# Side-chain changes in a nanobody directed at dynein light chain

This site on a eukaryotic dynein light chain posed a mixed chemical problem: hydrophobic side chains lay among glutamates, serines and exposed backbone. A binder had to cover the nonpolar surface without leaving the neighbouring polar groups short of partners.

Target sequence: MNSESKPILKASDISDKLREEIFQITQQAISSNELERDMASTIKKQLDTQFGPTWHVIVGKNFGSYVTHEKGYFLYFYIGPLAFLVFKTA

Starting nanobody: QVQLQESGGGLVQPGGSLRLSCAASGFTLSDRNMRWYRQAPGEEREFVAFINARYGITNYADSVKGRFTISRDNGKNTLYLQMNSLKPEDTAVYFCVARDGKGTYSWGQGTQVTVSS

Computed backbone of the complex, before any changes:
């Protein structure tokens, strides 16, 4: 049985290409960090560097959220039990 | 002091299976991201499989997806690699690797896997 943990999309306003880039960056952040805050920091910093500021990243198991984001720059997904909320503001 | 001891390697025919074990001491296995790497003669070490510390999130090299499964038994503080449908190109020394929060890697001694007809 293939047990690889794949992203499960929950909500988005984002291009397919940027979504896949964020998924890859997120997998790398999970690989390099043990703590949710460190994963969020890693993802945010790489997105700011690669796509320009200002990105915001929240990582956790259970949270409610309501945010304002730049059109085309919003992604909410799970990998395993972790939720990732990723969005950009001006 | 962190110590990792691999076992379970051996000689197996193509299409066969092996299960590698990595006994960890000096730390709690679920506190560290864990990996398997392999190294064939004359080649660089190659990533094989990953399991996340707290949440058990897994990832695999493309060359082993669908054939290898990383897992752990936290009660025994032991990491596993189940290798199915083995191919000659899987021949290598397999290393268990722990990564700390500073990015420092601790390596086991390795266990030899040989897939040969």
């Amino acid at each position: 049985m293939n047990s690889e943990s794949k992203p499960i999309l929950k909500a988005s306003d984002i291009s397919d290409k940027l979504r896949e880039e964020i998924f890859q960056i997120t997998q790398q952040a999970i690989s390099s960090n043990e703590l949710e805050r460190d994963m969020a920091s890693t993802i945010k910093k790489q997105l700011d560097t690669q796509f320009g500021p200002t990105w915001h990243v929240i990582v956790g198991k259970n949270f409610g959220s309501y945010v304002t984001h730049e059109k085309g720059y919003f992604l909410y997904f799970y990998i395993g039990p972790l939720a990732f909320l990723v969005f950009k503001t001006a | 002091q962190v110590q990792l001891q691999e076992s379970g390697g051996g000689l197996v025919q193509p299409g066969g299976s092996l299960r590698l074990s990595c006994a960890a001491s000096g730390f709690t296995l679920s506190d560290r991201n864990m990996r398997w790497y392999r190294q064939a003669p004359g080649e660089e070490r190659e990533f094989v499989a990953f399991i996340n510390a707290r949440y058990g999130i897994t990832n695999y090299a493309d060359s082993v997806k669908g054939r290898f499964t990383i897992s752990r038994d936290n009660g025994k503080n032991t990491l596993y690699l189940q290798m199915n449908s083995l191919k000659p190109e899987d021949t290598a020394v397999y290393f268990c690797v722990a990564r700390d929060g500073k990015g420092t890697y601790s390596w086991g001694q390795g266990t030899q896997v040989t897939v040969s007809s």

All structures and binding effects described here were computed rather than measured. Numbering is sequential along each chain, not by an antibody scheme. Each variant was compared with its parent, the best design up to that point.

## A53S, R99L and D100Q

Combining A53S in CDR2 with R99L and D100Q in CDR3 left the ranking about the same. L99 still lay against target S32 but lost arginine's hydrogen bond to its backbone. Binder positions 33 and 53 no longer packed against target E34, and Q100 had no stable partner. The contacts did not explain why these losses were tolerated, and the parent was retained.

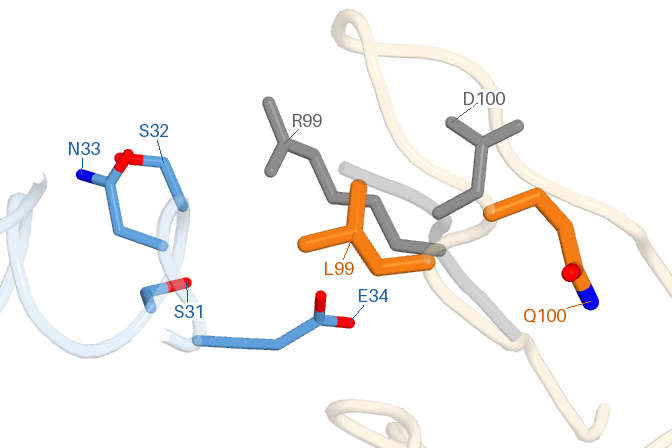
R99L and D100Q are shown with old side chains in gray, new ones in orange, and target S31, S32, N33 and E34 in blue. In every panel, a dashed line is a polar contact in that particular model; the text counts only contacts that most of the models share.

## R99Q

On its own, R99Q ranked worse. Arginine had hydrogen-bonded to the backbone of target S32, and the variant could not be placed reliably. Loss of that bond was an incomplete explanation, since the L99 variant had also lacked it.

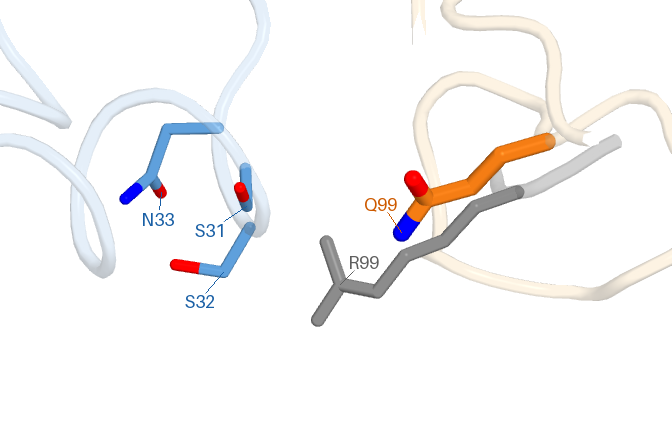
R99Q is shown beside target S31, S32 and N33.

## N52R

The CDR2 change N52R was predicted to weaken binding. Asparagine had rested against target I30, whereas the arginine variant had no dependable binding geometry. A long, charged side chain may have fitted poorly beside this nonpolar residue.

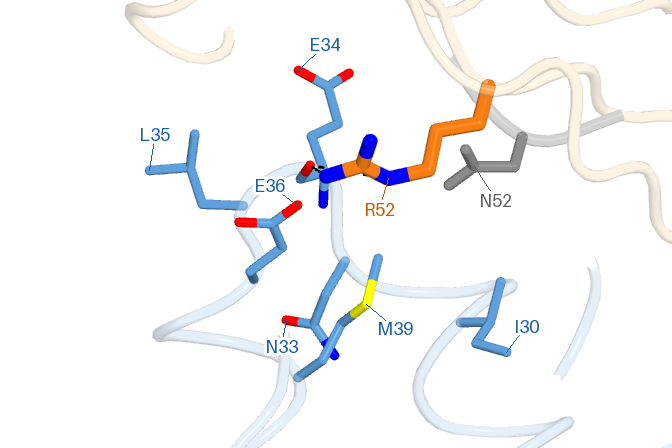
N52R appears with target I30, N33, E34, L35, E36 and M39.

## Y55K and G56Q

With Y55K and G56Q in CDR2, the design ranked worse. Y55 had hydrogen-bonded to target E36 and packed against target K61, P81 and L82, while G56 only grazed target S5. The variant's placement was uncertain. Losing the ring was a plausible cause, although the glycine change may also have contributed.

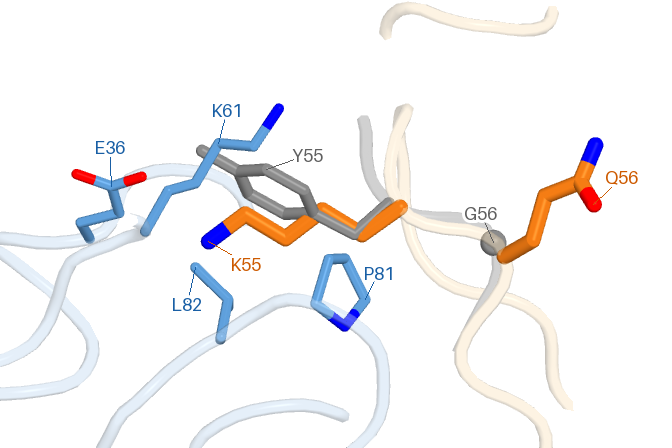
Y55K and G56Q are overlaid on the parent's pose near target E36, K61, P81 and L82.

## N59F

N59F, in CDR2, was predicted to bind far more tightly and became the parent. Asparagine had scarcely reached target E4, whereas phenylalanine packed against Q27 and I30 on the target helix. Binder Y60 gained a backbone hydrogen bond to target E4, and binder R35 lost a bond to target S31. Covering nonpolar helix surface with the ring probably drove the gain.

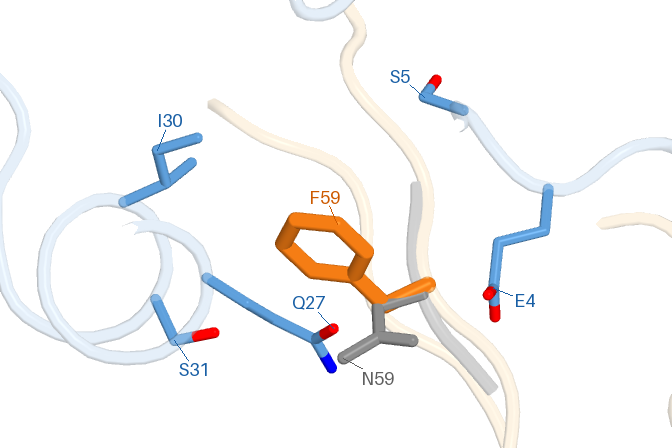
N59F is shown among target E4, S5, Q27, I30 and S31.

## N33R, I57G and F59I

The variant carrying N33R in CDR1 with I57G and F59I in CDR2 ranked far worse. Binder N33 had hydrogen-bonded to the target backbone at I30, S31 and N33. I57 had contacted target S5, I30, I79 and L82, and F59 had covered the helix. No reliable arrangement emerged, and the loss could not be assigned to any single change.

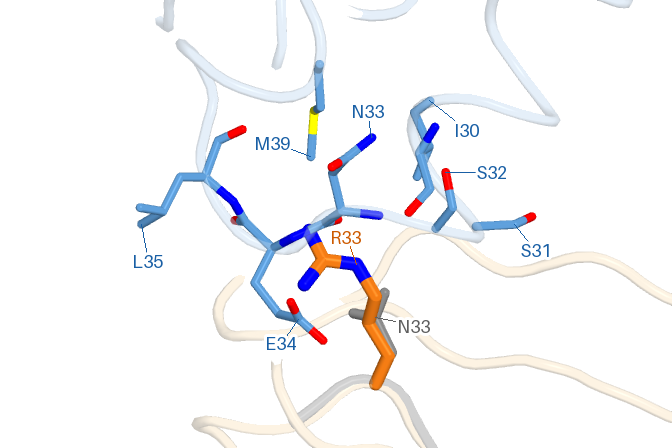
N33R is superimposed on the parent's pose beside target residues I30 to L35 and M39.

## F50I, G56D and T58V

Together, the CDR2 changes F50I, G56D and T58V ranked better, and all were carried forward. I50 kept contact with target S31 but not I30, and D56 remained marginal to target S5. V58 gave up threonine's side-chain hydrogen bonds, kept its backbone bonds to target S5 and packed against target N2 and E4.

Binder Y60 switched its hydrogen bond from target S3 to the backbone of target N2, which binder T69 now also touched. A better fit to the target's N-terminal segment may have been responsible, but no change was tested alone.

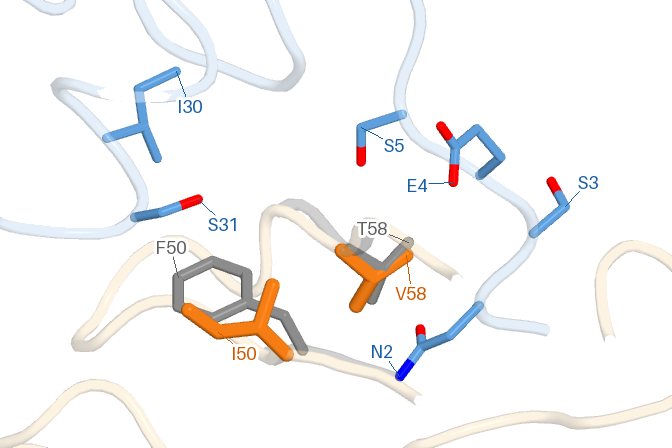
T58V and F50I appear with target N2 to S5, I30 and S31.

## N52S, I57V and F59L

Introducing N52S, I57V and F59L gave weaker predicted binding. S52 nearly lost target I30, V57 traded target L82 for S5, and L59 touched target E4 and Q27 but not I30. The smaller side chains probably covered the hydrophobic patch less fully, despite a new contact between binder Y55 and target M39.

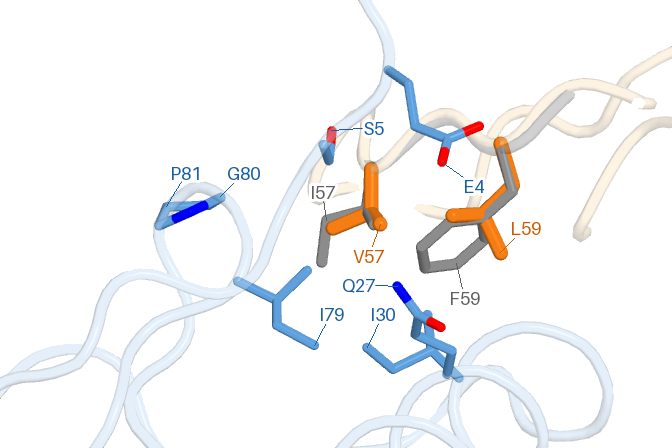
I57V and F59L are shown with target E4, S5, Q27, I30 and I79 to P81.

## D31E and R99K

D31E in CDR1, paired with R99K, made no appreciable difference to the ranking and was not kept. E31, like aspartate, only brushed target E34, and lysine reproduced arginine's hydrogen bond to the backbone of target S32. Both charge and contacts were thus conserved.

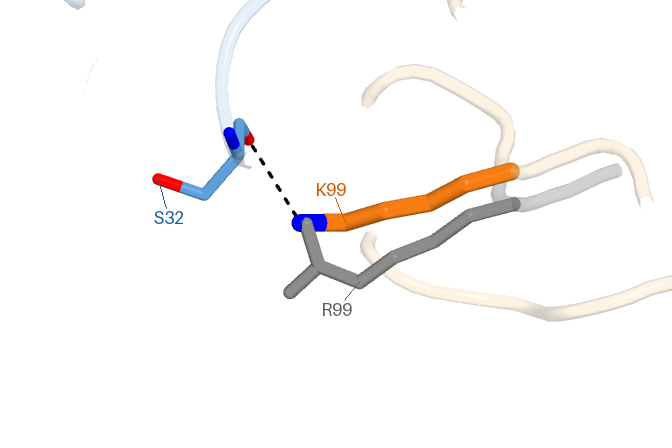
R99K is shown next to target S32.

## R35N and I57A

R35N in CDR1 and I57A together were predicted to bind far more weakly. R35 had reached the backbone of target S31, and I57 had lain against target I30, I79 and L82. The variant's position on the target was unresolved. Either shorter side chain might have fallen short of its partners.

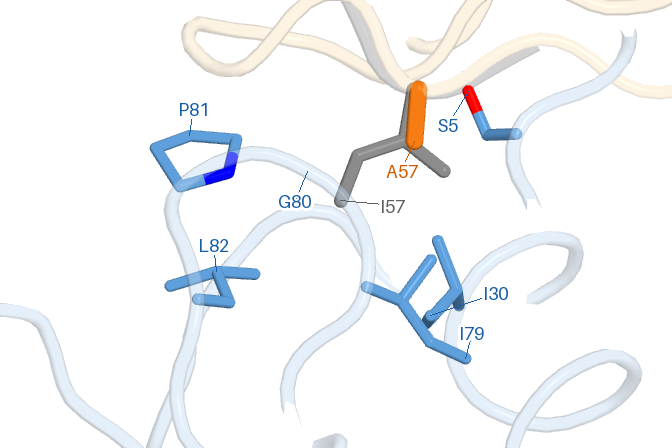
I57A appears with target S5, I30 and I79 to L82.

## N33D

The single change N33D ranked far worse. Aspartate still touched target E34, but brought a negative charge close to it and lost the hydrogen bonds to the target backbone. Binder N52 and A53 also lost their packing. Unlike asparagine, a charged aspartate side chain cannot donate hydrogen bonds, so lost bonding and repulsion probably acted together.

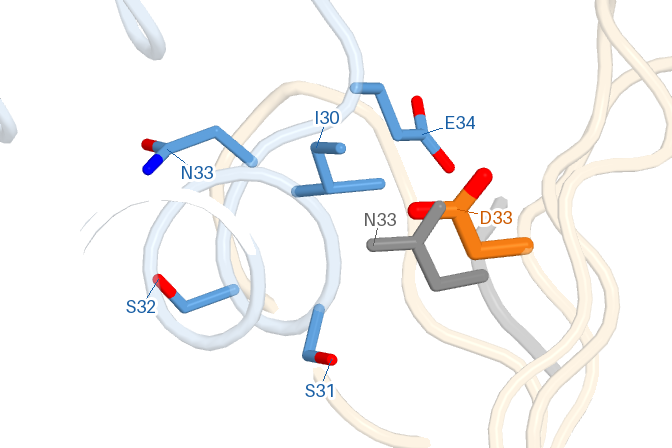
N33D is shown against target residues I30 to E34.

## D31S and F59V

With D31S and F59V, predicted binding was much weaker. Binder position 31 stayed at the margin of target E34, but V59 lost the ring's contacts with target Q27 and I30 and only skimmed E4. Uncovering the helix was the likelier cause, consistent with the gain from N59F.

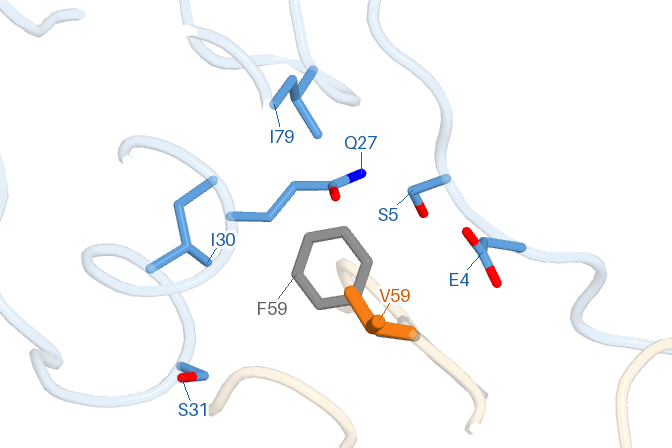
F59V appears among target E4, S5, Q27, I30, S31 and I79.

## D31N and N33T

The CDR1 pair D31N and N33T ranked worse. N31 had no persistent contact, and T33 hydrogen-bonded to target E34 in place of the target backbone at I30, S31 and N33. Binder N52 picked up a bond to the backbone of target I30, and binder I57 reached target P81, but these apparently did not replace the asparagine network.

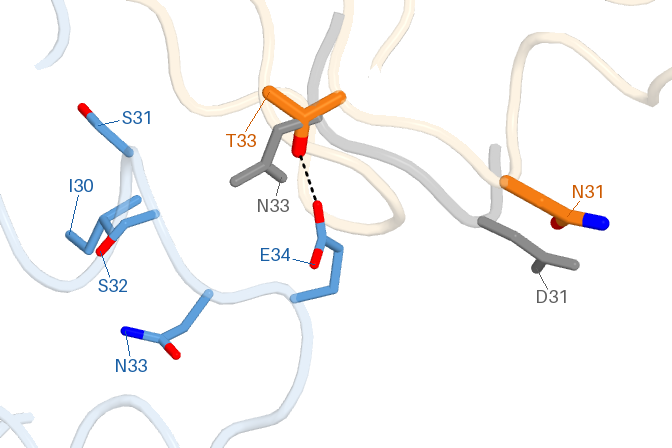
N33T and D31N are shown beside target residues I30 to E34.

## D31E

Tested alone, D31E ranked about level with the parent, which was retained. Glutamate again made only glancing contact with target E34, suggesting a peripheral position. A new contact between binder T69 and target M1 brought no evident benefit.

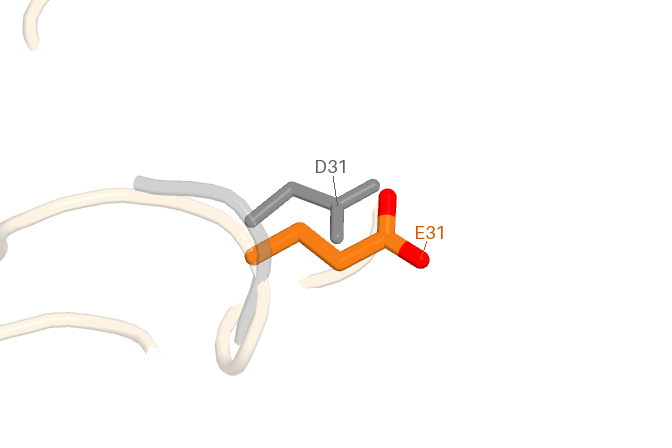
D31E is shown with no target residue near enough to be drawn.

## I57K

The I57K variant was predicted to bind far more weakly. Isoleucine had occupied the patch formed by target I30, I79 and L82, and with lysine no trustworthy complex was obtained. The likely reason was the cost of burying a charge among nonpolar side chains.

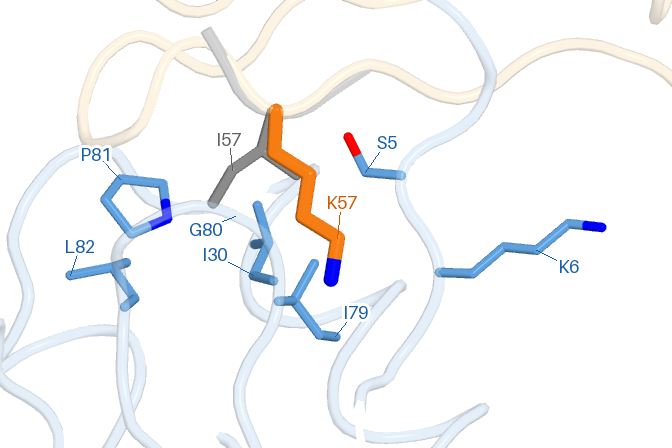
I57K is laid onto the parent's pose near target S5, K6, I30 and I79 to L82.

## R99H and D100E

The CDR3 changes R99H and D100E ranked better and were kept. H99 hydrogen-bonded to target E34, replacing arginine's bond to the backbone of target S32, while position 100 had no lasting contact before or after. The new bond may have accounted for the gain, although the changes were not separated.

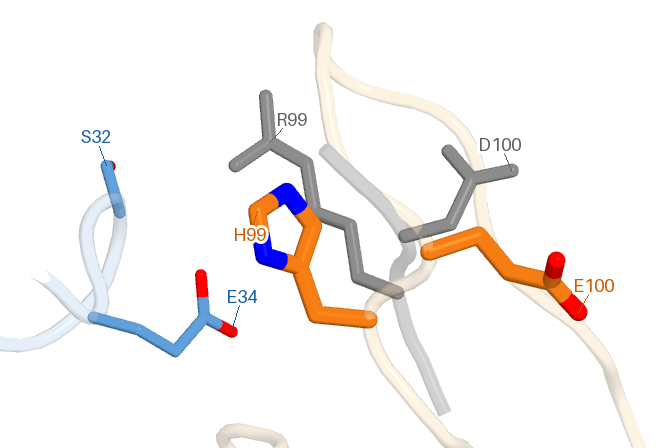
R99H and D100E appear with target S32 and E34.

## The design with F50I, G56D, T58V, N59F, R99H and D100E

The best design overall carried these changes and ranked far better than the starting nanobody. Its interface was modelled with confidence.

Final sequence: QVQLQESGGGLVQPGGSLRLSCAASGFTLSDRNMRWYRQAPGEEREFVAIINARYDIVFYADSVKGRFTISRDNGKNTLYLQMNSLKPEDTAVYFCVAHEGKGTYSWGQGTQVTVSS

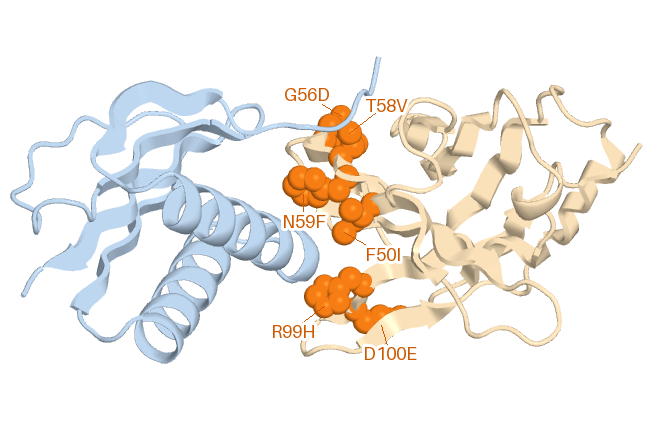
The whole final complex is shown with the target in pale blue, the binder in pale orange and side chains that differ from the start as orange spheres.

## What the predictions favored

The predictions favored nonpolar cover around target I30, supplied by an aromatic ring at binder position 59 and an isoleucine at 57 that also reached target I79 and L82. Beside this patch, they favored a neutral amide at binder position 33 to hydrogen-bond with the target backbone, and the compact N52 over arginine. Binder Y55 and R35 also carried contacts, though each was changed only in combination.

At the edges, binder V58, Y60 and K65 engaged the target's N-terminal segment, with K65 forming a salt bridge to target E4, and binder H99 bonded to target E34. Support for V58 and H99 came only from combined changes, and binder position 31 tolerated either acidic residue. The predictions argued against a positive charge at binder position 57, an acid at 33, glutamine at 99, and combinations that shrank the side chains at 57 or 59.